# Side-chain chemistry at a minibinder–thioredoxin interface

A site that mixes aromatic rings with charged side chains poses two problems at once. A binder must cover the nonpolar surface, yet every polar group it shields from water needs a new partner. The target here, thioredoxin from Mycoplasmatota, presented such a site, built largely from loops. All structures and binding effects described below were computed, and none was measured.

Target sequence: MFEKMLWKDAEKFLASNKNKLIFLEFTTEWCGDCKMMKPVVDSVASEYKDNNNISFINVDAEEAKLFRNPDTKWKVLKVPTILLIKNEEILEKGYEYIPAPVLKSWIEKSLH

Starting minibinder, 71 residues: GYNISKKNFERLKEMARKYYLKKYGVKLSEKDLKYATYYTAYRLDGSEDYTEEEAKKIFDDYYERYLKYLQ

Backbone model:
């Protein structure tokens, strides 16, 4: 399941878990598209809940001061922003709606 | 979480569209208007009993936070 983290803690988690695949979702509290996407991302996360090689992390993009901030590598220009990360590198990125089969395809490609 | 009817969402979005154009000279994309509207509806706690002035204050806040840095 998704663990909600403050951005500072998420940054430490990424730095301490470089060999782990990290599914990182940025949302805001007001984001209607995030609410519509929530069942999709939760369903995907539940399929991998017993897999110790992937973690699912949620960060509030406003708390992080990343929402609409183009001066970062994360480019959280829309919400939700979904990233797959390994070794602190962005492997896949999507905005707003991404179908569950696409998300699972991203994960399976990167787990292998 | 709050709920907002489709009718009230569209009304608020049109208020935002006109306000940002009139006050700031900015013609927002539909996506930017959607985000501003979500933000405003959230700050109004989904109420349909807001005044125009209450909405405008939130439109200004959203502009200062997220829109002027894109212009």
């Amino acid at each position: 399941m998704f663990e909600k983290m403050l951005w500072k803690d998420a940054e430490k988690f990424l730095a301490s878990n470089k060999n782990k695949l990290i599914f990182l979702e940025f949302t805001t509290e007001w984001c209607g598209d995030c609410k519509m996407m929530k069942p999709v991302v939760d369903s995907v996360a539940s399929e991998y809940k017993d897999n110790n090689n992937i973690s699912f992390i949620n960060v509030d993009a406003e708390e992080a001061k990343l929402f609409r901030n183009p001066d970062t590598k994360w480019k959280v220009l829309k919400v939700p922003t979904i990233l797959l990360i390994k070794n602190e590198e962005i492997l896949e990125k999507g905005y707003e709606y991404i179908p569950a089969p696409v998300l699972k395809s991203w994960i399976e490609k990167s787990l292998h | 979480g709050y709920n907002i009817s489709k009718k009230n969402f569209e009304r608020l979005k049109e208020m935002a569209r006109k306000y940002y154009l009139k006050k700031y000279g900015v013609k927002l994309s539909e996506k930017d208007l959607k985000y501003a509207t979500y933000y405003t509806a959230y700050r109004l706690d989904g109420s349909e009993d807001y005044t125009e002035e209450e909405a405008k204050k939130i439109f200004d806040d959203y502009y200062e936070r997220y829109l002027k840095y894109l212009q």

Each variant was made from, and compared with, the best design so far, called the baseline. All mutations were in the binder.

## 1. Tyr35Thr

Tyr35Thr, in helix 2, gave a poorer predicted binder and was discarded. The tyrosine had lain against target Trp30, Phe67, Lys78 and Val79, hydrogen bonding to the Val79 backbone and to target Glu96. The variant could not be placed reliably on the target. A short, branched threonine probably could not span the same surface.

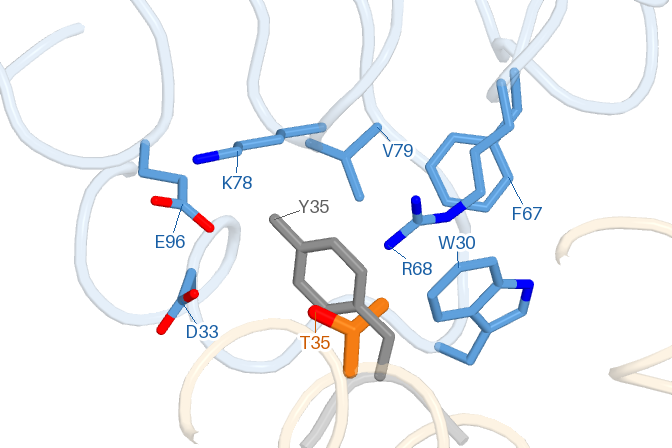
Tyr35Thr, with the old side chain gray, the new one orange, and target residues including Trp30, Phe67 and Val79 blue. Each close-up shows one of several predicted models, with close polar atoms joined by dashes; only those that persist from model to model count as bonds in the text.

## 2. Lys31Tyr and Tyr38Glu

With Lys31Tyr and Tyr38Glu together in helix 2, predicted affinity was much higher, and the pair entered the baseline. Binder Lys31 had formed a salt bridge with target Glu96 but sat near the like charge of target Lys78. Tyrosine instead rested against target Lys78 and Arg68, hydrogen bonding to the latter.

Binder Tyr38 had covered target Trp30 and Gly32 and bonded to Asp33, whereas glutamate only grazed target Trp30, Cys31 and Gly32. Binder Tyr35 also lost its bond to target Glu96. Relief of charge repulsion may have contributed, but neither mutation was tested alone.

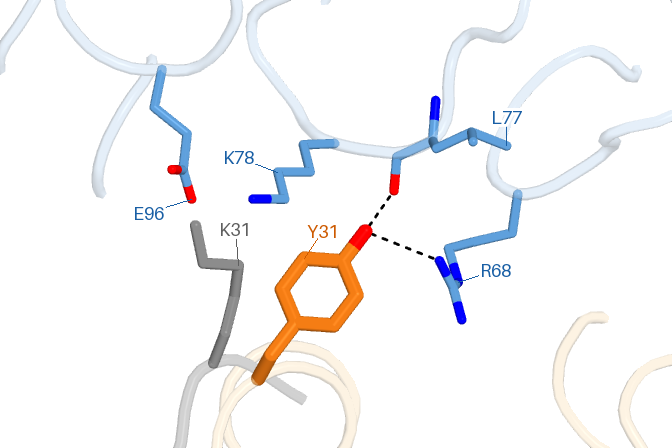
Lys31Tyr beside target Arg68, Lys78 and Glu96.

## 3. Tyr31Glu

Tyr31Glu was predicted to destabilize the complex severely, so tyrosine stayed. No reliable bound arrangement emerged to show what replaced the ring's contacts with target Arg68 and Lys78. An acid might seem suited to these basic neighbours, but the result suggested that a broad ring served better than an opposite charge.

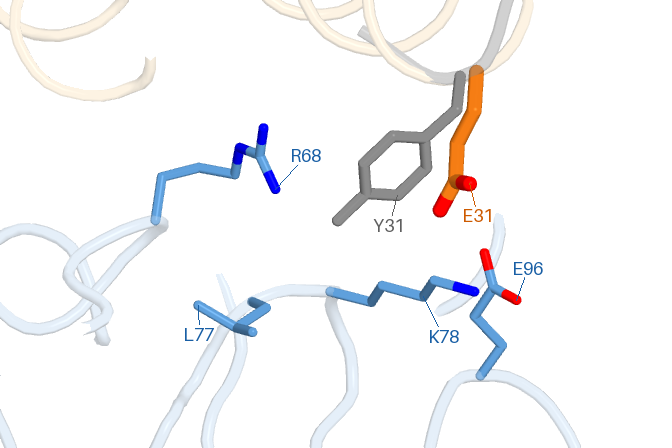
Tyr31Glu, overlaid on the earlier design's pose, near target Arg68, Lys78 and Glu96.

## 4. Tyr66His

In helix 3, Tyr66His was predicted to be helpful and was carried forward. Like tyrosine, histidine hydrogen bonded to target Glu62 and lay against both it and Phe67. Elsewhere, binder Tyr35 gained contact with target Arg68. The smaller ring may have let the helices settle differently, though its own unchanged contacts did not explain the gain.

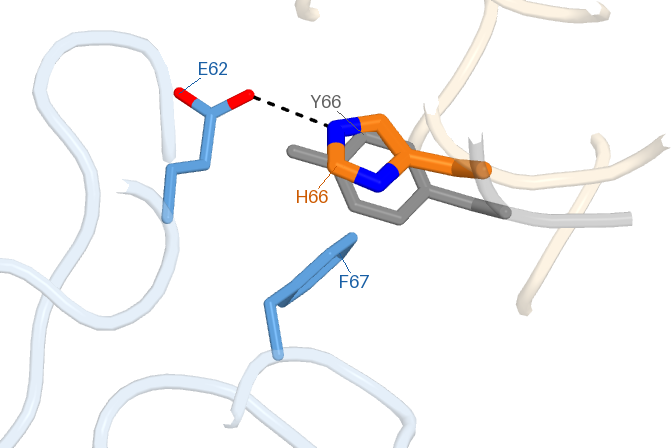
Tyr66His with target Glu62 and Phe67.

## 5. Tyr35Trp

Predicted affinity was lower with Tyr35Trp, and the baseline stood. Tryptophan preserved contact with target Trp30, Phe67, Arg68 and Val79 and added Lys78, while binder Tyr69 gained a hydrogen bond to the target Phe67 backbone. The bond to the target Val79 backbone disappeared, however, and the additions apparently failed to compensate.

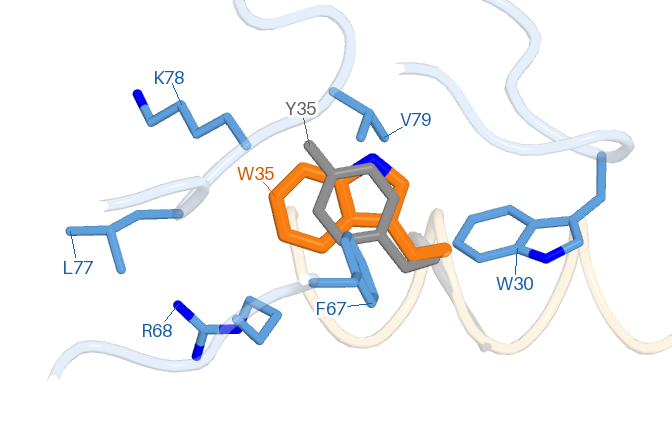
Tyr35Trp among target Trp30, Phe67, Arg68, Lys78 and Val79.

## 6. Tyr35Phe

Tyr35Phe produced a far poorer predicted binder and was set aside. The ring kept all of tyrosine's packing partners and added target Lys78, but could not hydrogen bond to the target Val79 backbone. Because the two side chains differ only by a hydroxyl, this comparison pointed most directly to the value of that bond. A backbone group covered without a partner is generally costly.

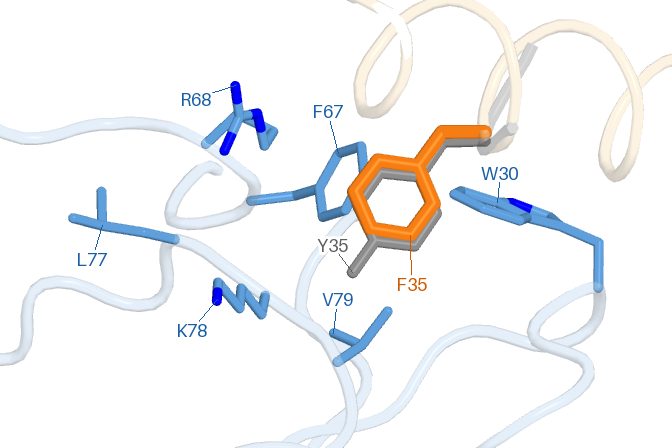
Tyr35Phe near target Trp30, Phe67 and Val79.

## 7. Tyr31Phe

Tyr31Phe was predicted to be harmful and was not kept. In the current baseline, binder Tyr31 lay against target Lys78 and Glu96, and its hydrogen bond now went to Glu96. Phenylalanine retained only the Lys78 contact. Although binder Tyr69 gained a bond to the target Phe67 backbone, the missing hydroxyl seemed to matter more.

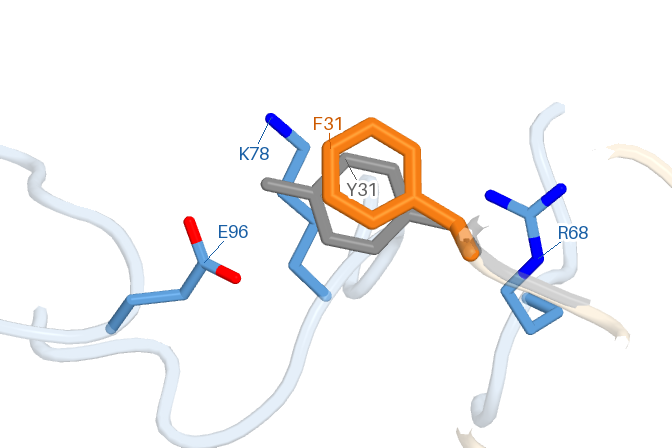
Tyr31Phe alongside target Arg68, Lys78 and Glu96.

## 8. Tyr2Gln

Tyr2Gln, in the N-terminal loop, was predicted to be harmless but brought no gain, so the baseline remained. Tyrosine had touched target Trp30 and bonded to its backbone, while its own backbone bonded to target Lys35. Glutamine made no persistent contact, suggesting that these interactions contributed little overall.

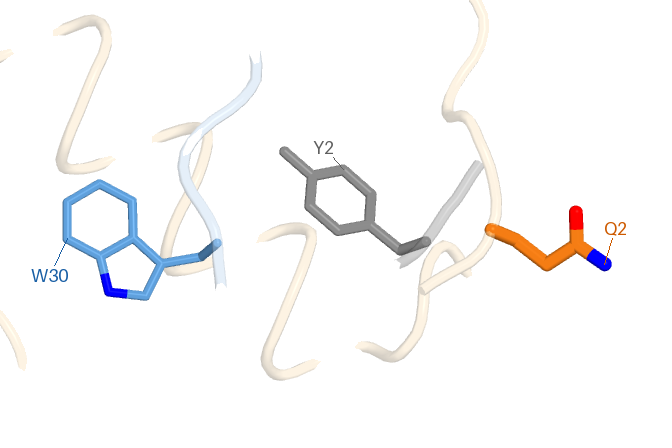
Tyr2Gln and target Trp30.

## 9. Thr37Val and Glu38Tyr

Combining Thr37Val and Glu38Tyr in helix 2 made predicted affinity much lower, and both were dropped. Neither side chain at binder position 37 steadily touched the target. Binder Glu38 had by now settled against target Trp30 and bonded to the Gly32 backbone. Tyrosine contacted target Trp30 through Asp33 and bonded to Asp33 instead, while binder Tyr31 lost its hold on target Glu96.

The bulkier ring may have displaced the helix, but an effect of valine on the binder's fold could not be excluded.

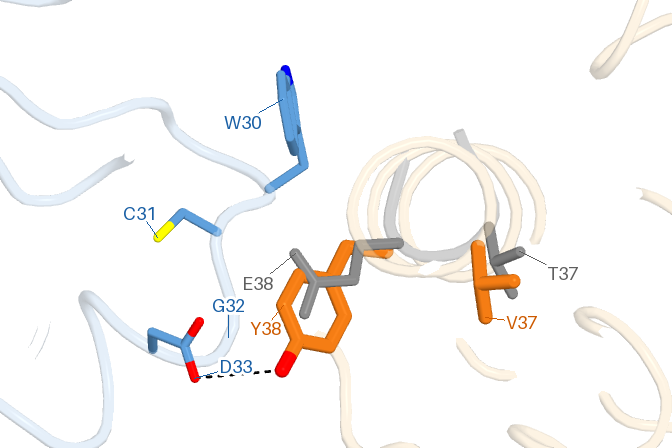
Glu38Tyr and Thr37Val with target Trp30, Cys31, Gly32 and Asp33.

## 10. Glu38Asn

The Glu38Asn variant was a poorer predicted binder, leaving glutamate in place. Asparagine still touched target Trp30 but lacked the hydrogen bond to the Gly32 backbone. A shorter, neutral amide was plausibly less suited than a carboxylate to engaging that backbone.

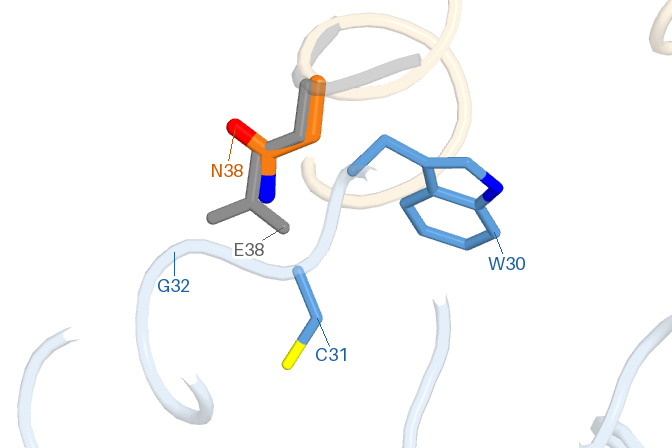
Glu38Asn beside target Trp30, Cys31 and Gly32.

## 11. Asp32Glu

Asp32Glu, in helix 2, was predicted to destabilize the complex and was rejected. Both acids formed a salt bridge with target Arg68, and binder Tyr69 gained a bond to the target Phe67 backbone. The contacts therefore did not explain the loss, although a longer side chain generally costs more to immobilize.

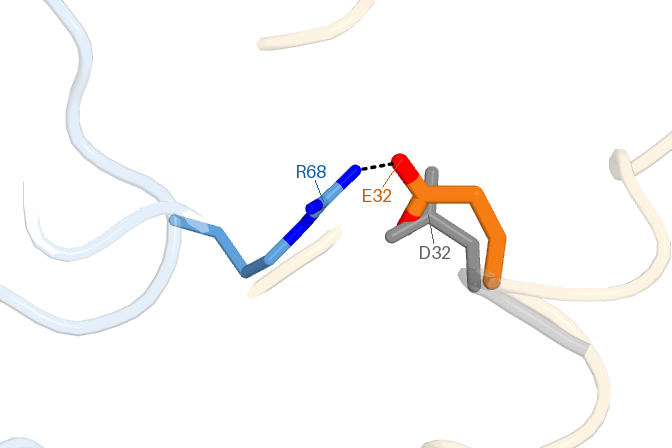
Asp32Glu with target Arg68.

## 12. Tyr35His

Tyr35His was predicted to be very harmful and was not adopted. Histidine kept only target Phe67, losing Trp30, Arg68 and Val79 along with the backbone bond. Binder Tyr31 left target Glu96 to touch Arg68 and bond to the Val79 backbone, and binder Arg65 formed a salt bridge with target Glu62. This rearrangement apparently could not replace the original pair of tyrosine anchors.

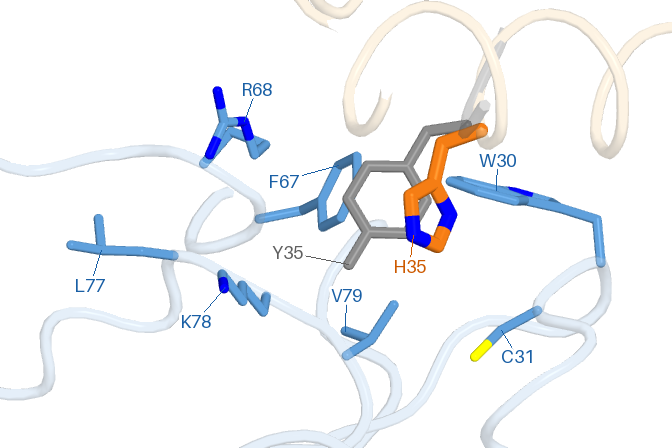
Tyr35His among target Trp30, Phe67, Arg68 and Val79.

## 13. Tyr35Phe and Glu38Asp

Tyr35Phe with Glu38Asp gave a much poorer predicted binder, and neither was retained. Phenylalanine again added target Lys78 and lost the Val79 backbone bond, whereas aspartate preserved glutamate's contacts with target Trp30 and Gly32. Binder Gly1 gained a backbone bond to target Glu29, and binder Tyr2 lost its bond to target Trp30. Tyr35Phe alone had already caused a large predicted loss, so the effect of aspartate remained unresolved.

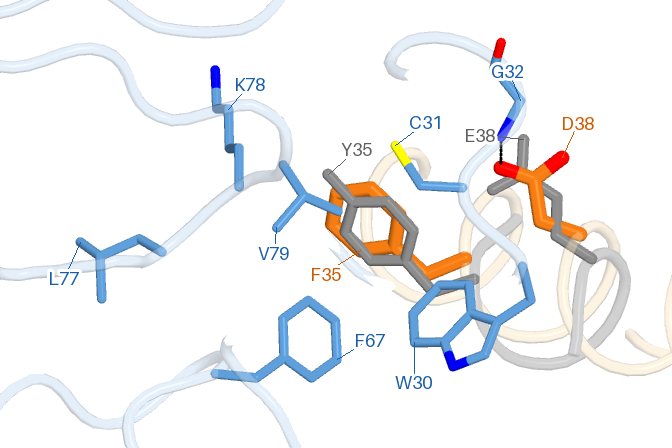
Tyr35Phe and Glu38Asp near target Trp30, Gly32, Phe67 and Val79.

## 14. Tyr42Val

Further along helix 2, Tyr42Val lowered predicted affinity and was discarded. Tyrosine had covered target Glu29 and Trp30, but valine reached only Trp30. Binder Tyr2 and Glu38 also lost their bonds to the backbones of target Trp30 and Gly32, respectively. The large ring may thus have helped to seat its neighbours.

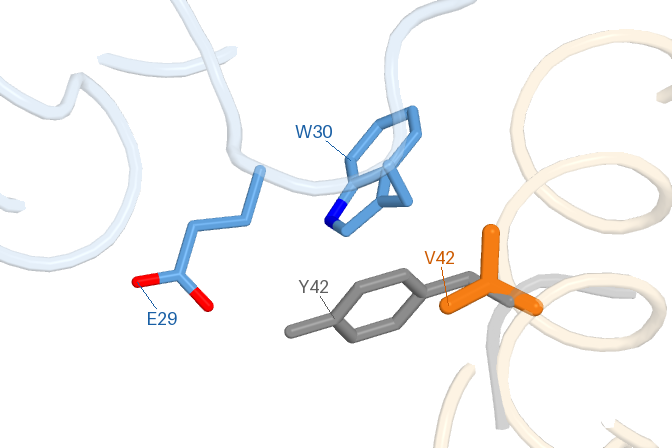
Tyr42Val beside target Glu29 and Trp30.

## 15. Asp32Asn

Asp32Asn was predicted to be harmful, so aspartate remained. The salt bridge with target Arg68 became a hydrogen bond from a neutral amide of similar size. Taken with the glutamate variant, this suggested that the position favored both a negative charge and a short reach.

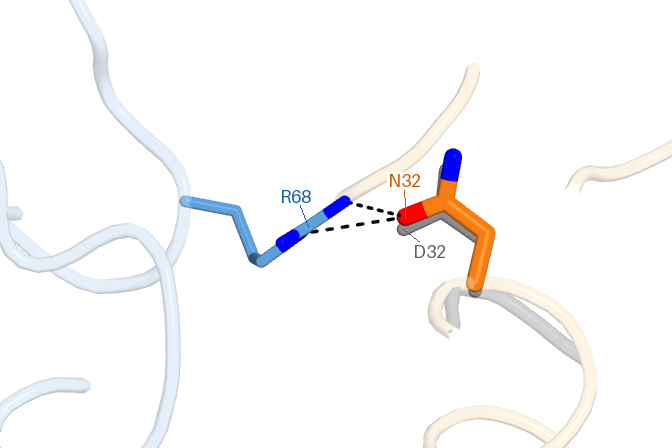
Asp32Asn next to target Arg68.

## 16. Tyr2Met

Predicted affinity was essentially unchanged by Tyr2Met, which was not carried forward. Methionine only brushed target Trp30 and Lys35, without the hydrogen bonds seen with tyrosine. As with glutamine, the lost contacts seemed dispensable, perhaps because ordering a chain end offsets much of what it gains.

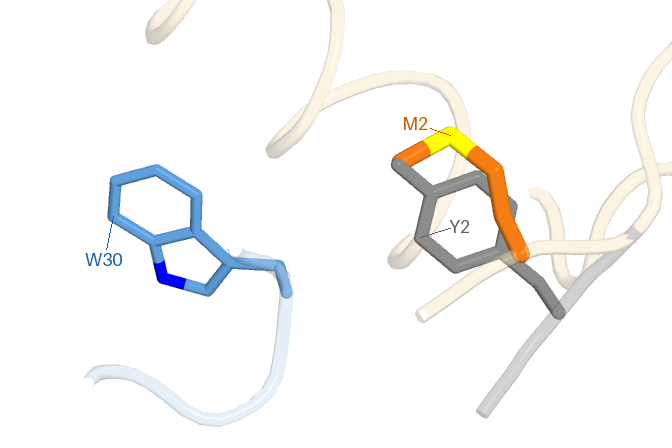
Tyr2Met with target Trp30.

## 17. Tyr35Asn

Tyr35Asn yielded a poorer predicted binder, and the baseline held. Asparagine touched only target Trp30. As in the histidine variant, binder Tyr31 abandoned target Glu96 for Arg68 and the vacated Val79 backbone, and here binder Lys34 also lost its salt bridge to Glu96. A polar group without tyrosine's reach appeared insufficient.

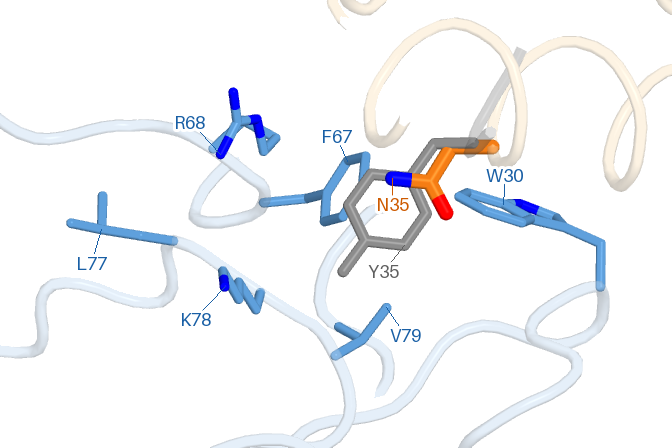
Tyr35Asn near target Trp30, Phe67, Arg68 and Val79.

## 18. Ser29Asp

Ser29Asp, in the loop before helix 2, was predicted to stabilize the complex and joined the baseline. Serine had scarcely reached target Arg68, whereas aspartate formed a salt bridge with it. Arginine's guanidinium group can engage more than one carboxylate, so the new acid probably reinforced the bridge already made by binder Asp32.

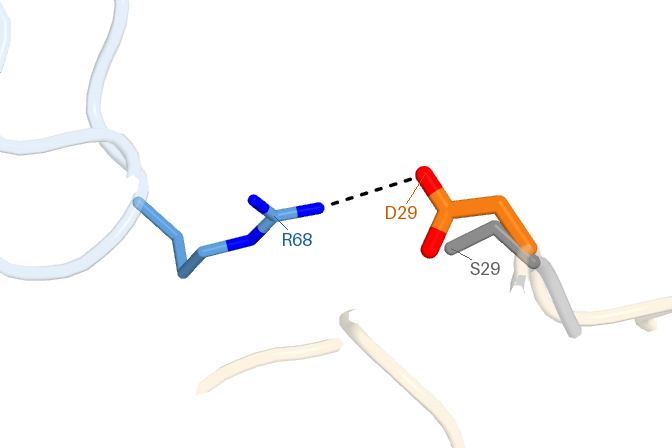
Ser29Asp beside target Arg68.

## 19. Tyr62Met

With Tyr62Met in helix 3, predicted affinity was far lower, and tyrosine was retained. Its ring had rested on target Trp30, while methionine made only glancing contact with Trp30 and target Glu62. Binder Tyr31 lost target Glu96, and binder Glu38 lost its bond to the target Gly32 backbone. New contacts joined binder Arg65 to target Glu62 and binder His66 to target Arg68. Such scattered changes suggested that the ring had helped to orient the whole binder.

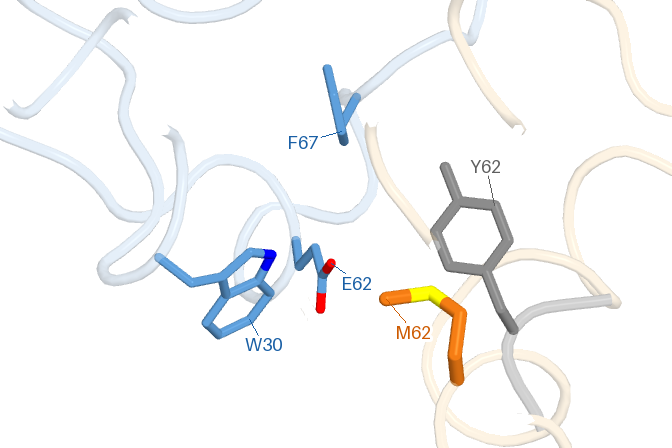
Tyr62Met with target Trp30, Glu62 and Phe67.

## The final design and the preferences of the site

The best design was variant 18, which carried Ser29Asp, Lys31Tyr, Tyr38Glu and Tyr66His. It was a far better predicted binder than the starting design, and its interface was modelled with confidence.

Final sequence: GYNISKKNFERLKEMARKYYLKKYGVKLDEYDLKYATEYTAYRLDGSEDYTEEEAKKIFDDYYERHLKYLQ

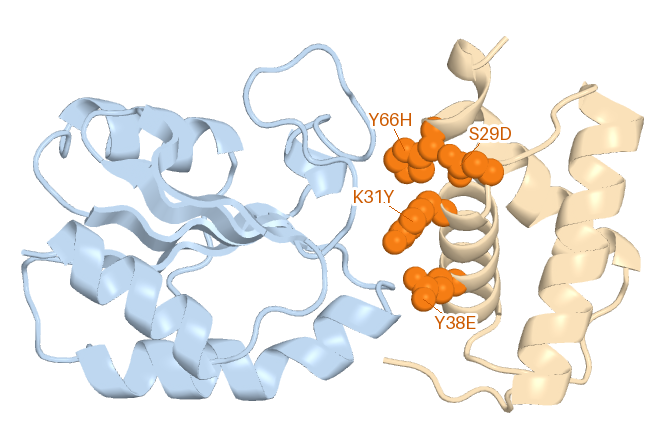
The final complex, with the target pale blue, the binder pale orange, and side chains that differ from the start as orange spheres.

The predictions favored an aromatic cluster around target Trp30, formed by binder Tyr35, Tyr42, Tyr62 and the untested Tyr39. Position 35 called for tyrosine, apparently because it combined broad packing with a hydrogen bond to the target Val79 backbone. Every replacement fared worse, although the contacts did not explain why phenylalanine and histidine cost the most. Binder position 31 also favored tyrosine, with its ring against target Lys78 and its hydroxyl bonded to Glu96.

Around this cluster, the models preferred aspartates at binder positions 29 and 32 for target Arg68, glutamate at 38 for the target Gly32 backbone, and histidine over tyrosine at 66, beside target Glu62. Binder Lys34 bridged target Asp33 and Glu96 but was never varied, while position 2 tolerated both substitutions. The predictions argued against removing the hydroxyl at 31 or 35, placing glutamate at 31, lengthening or neutralizing the acid at 32, using asparagine at 38, or exchanging the rings at 42 and 62 for smaller aliphatic side chains.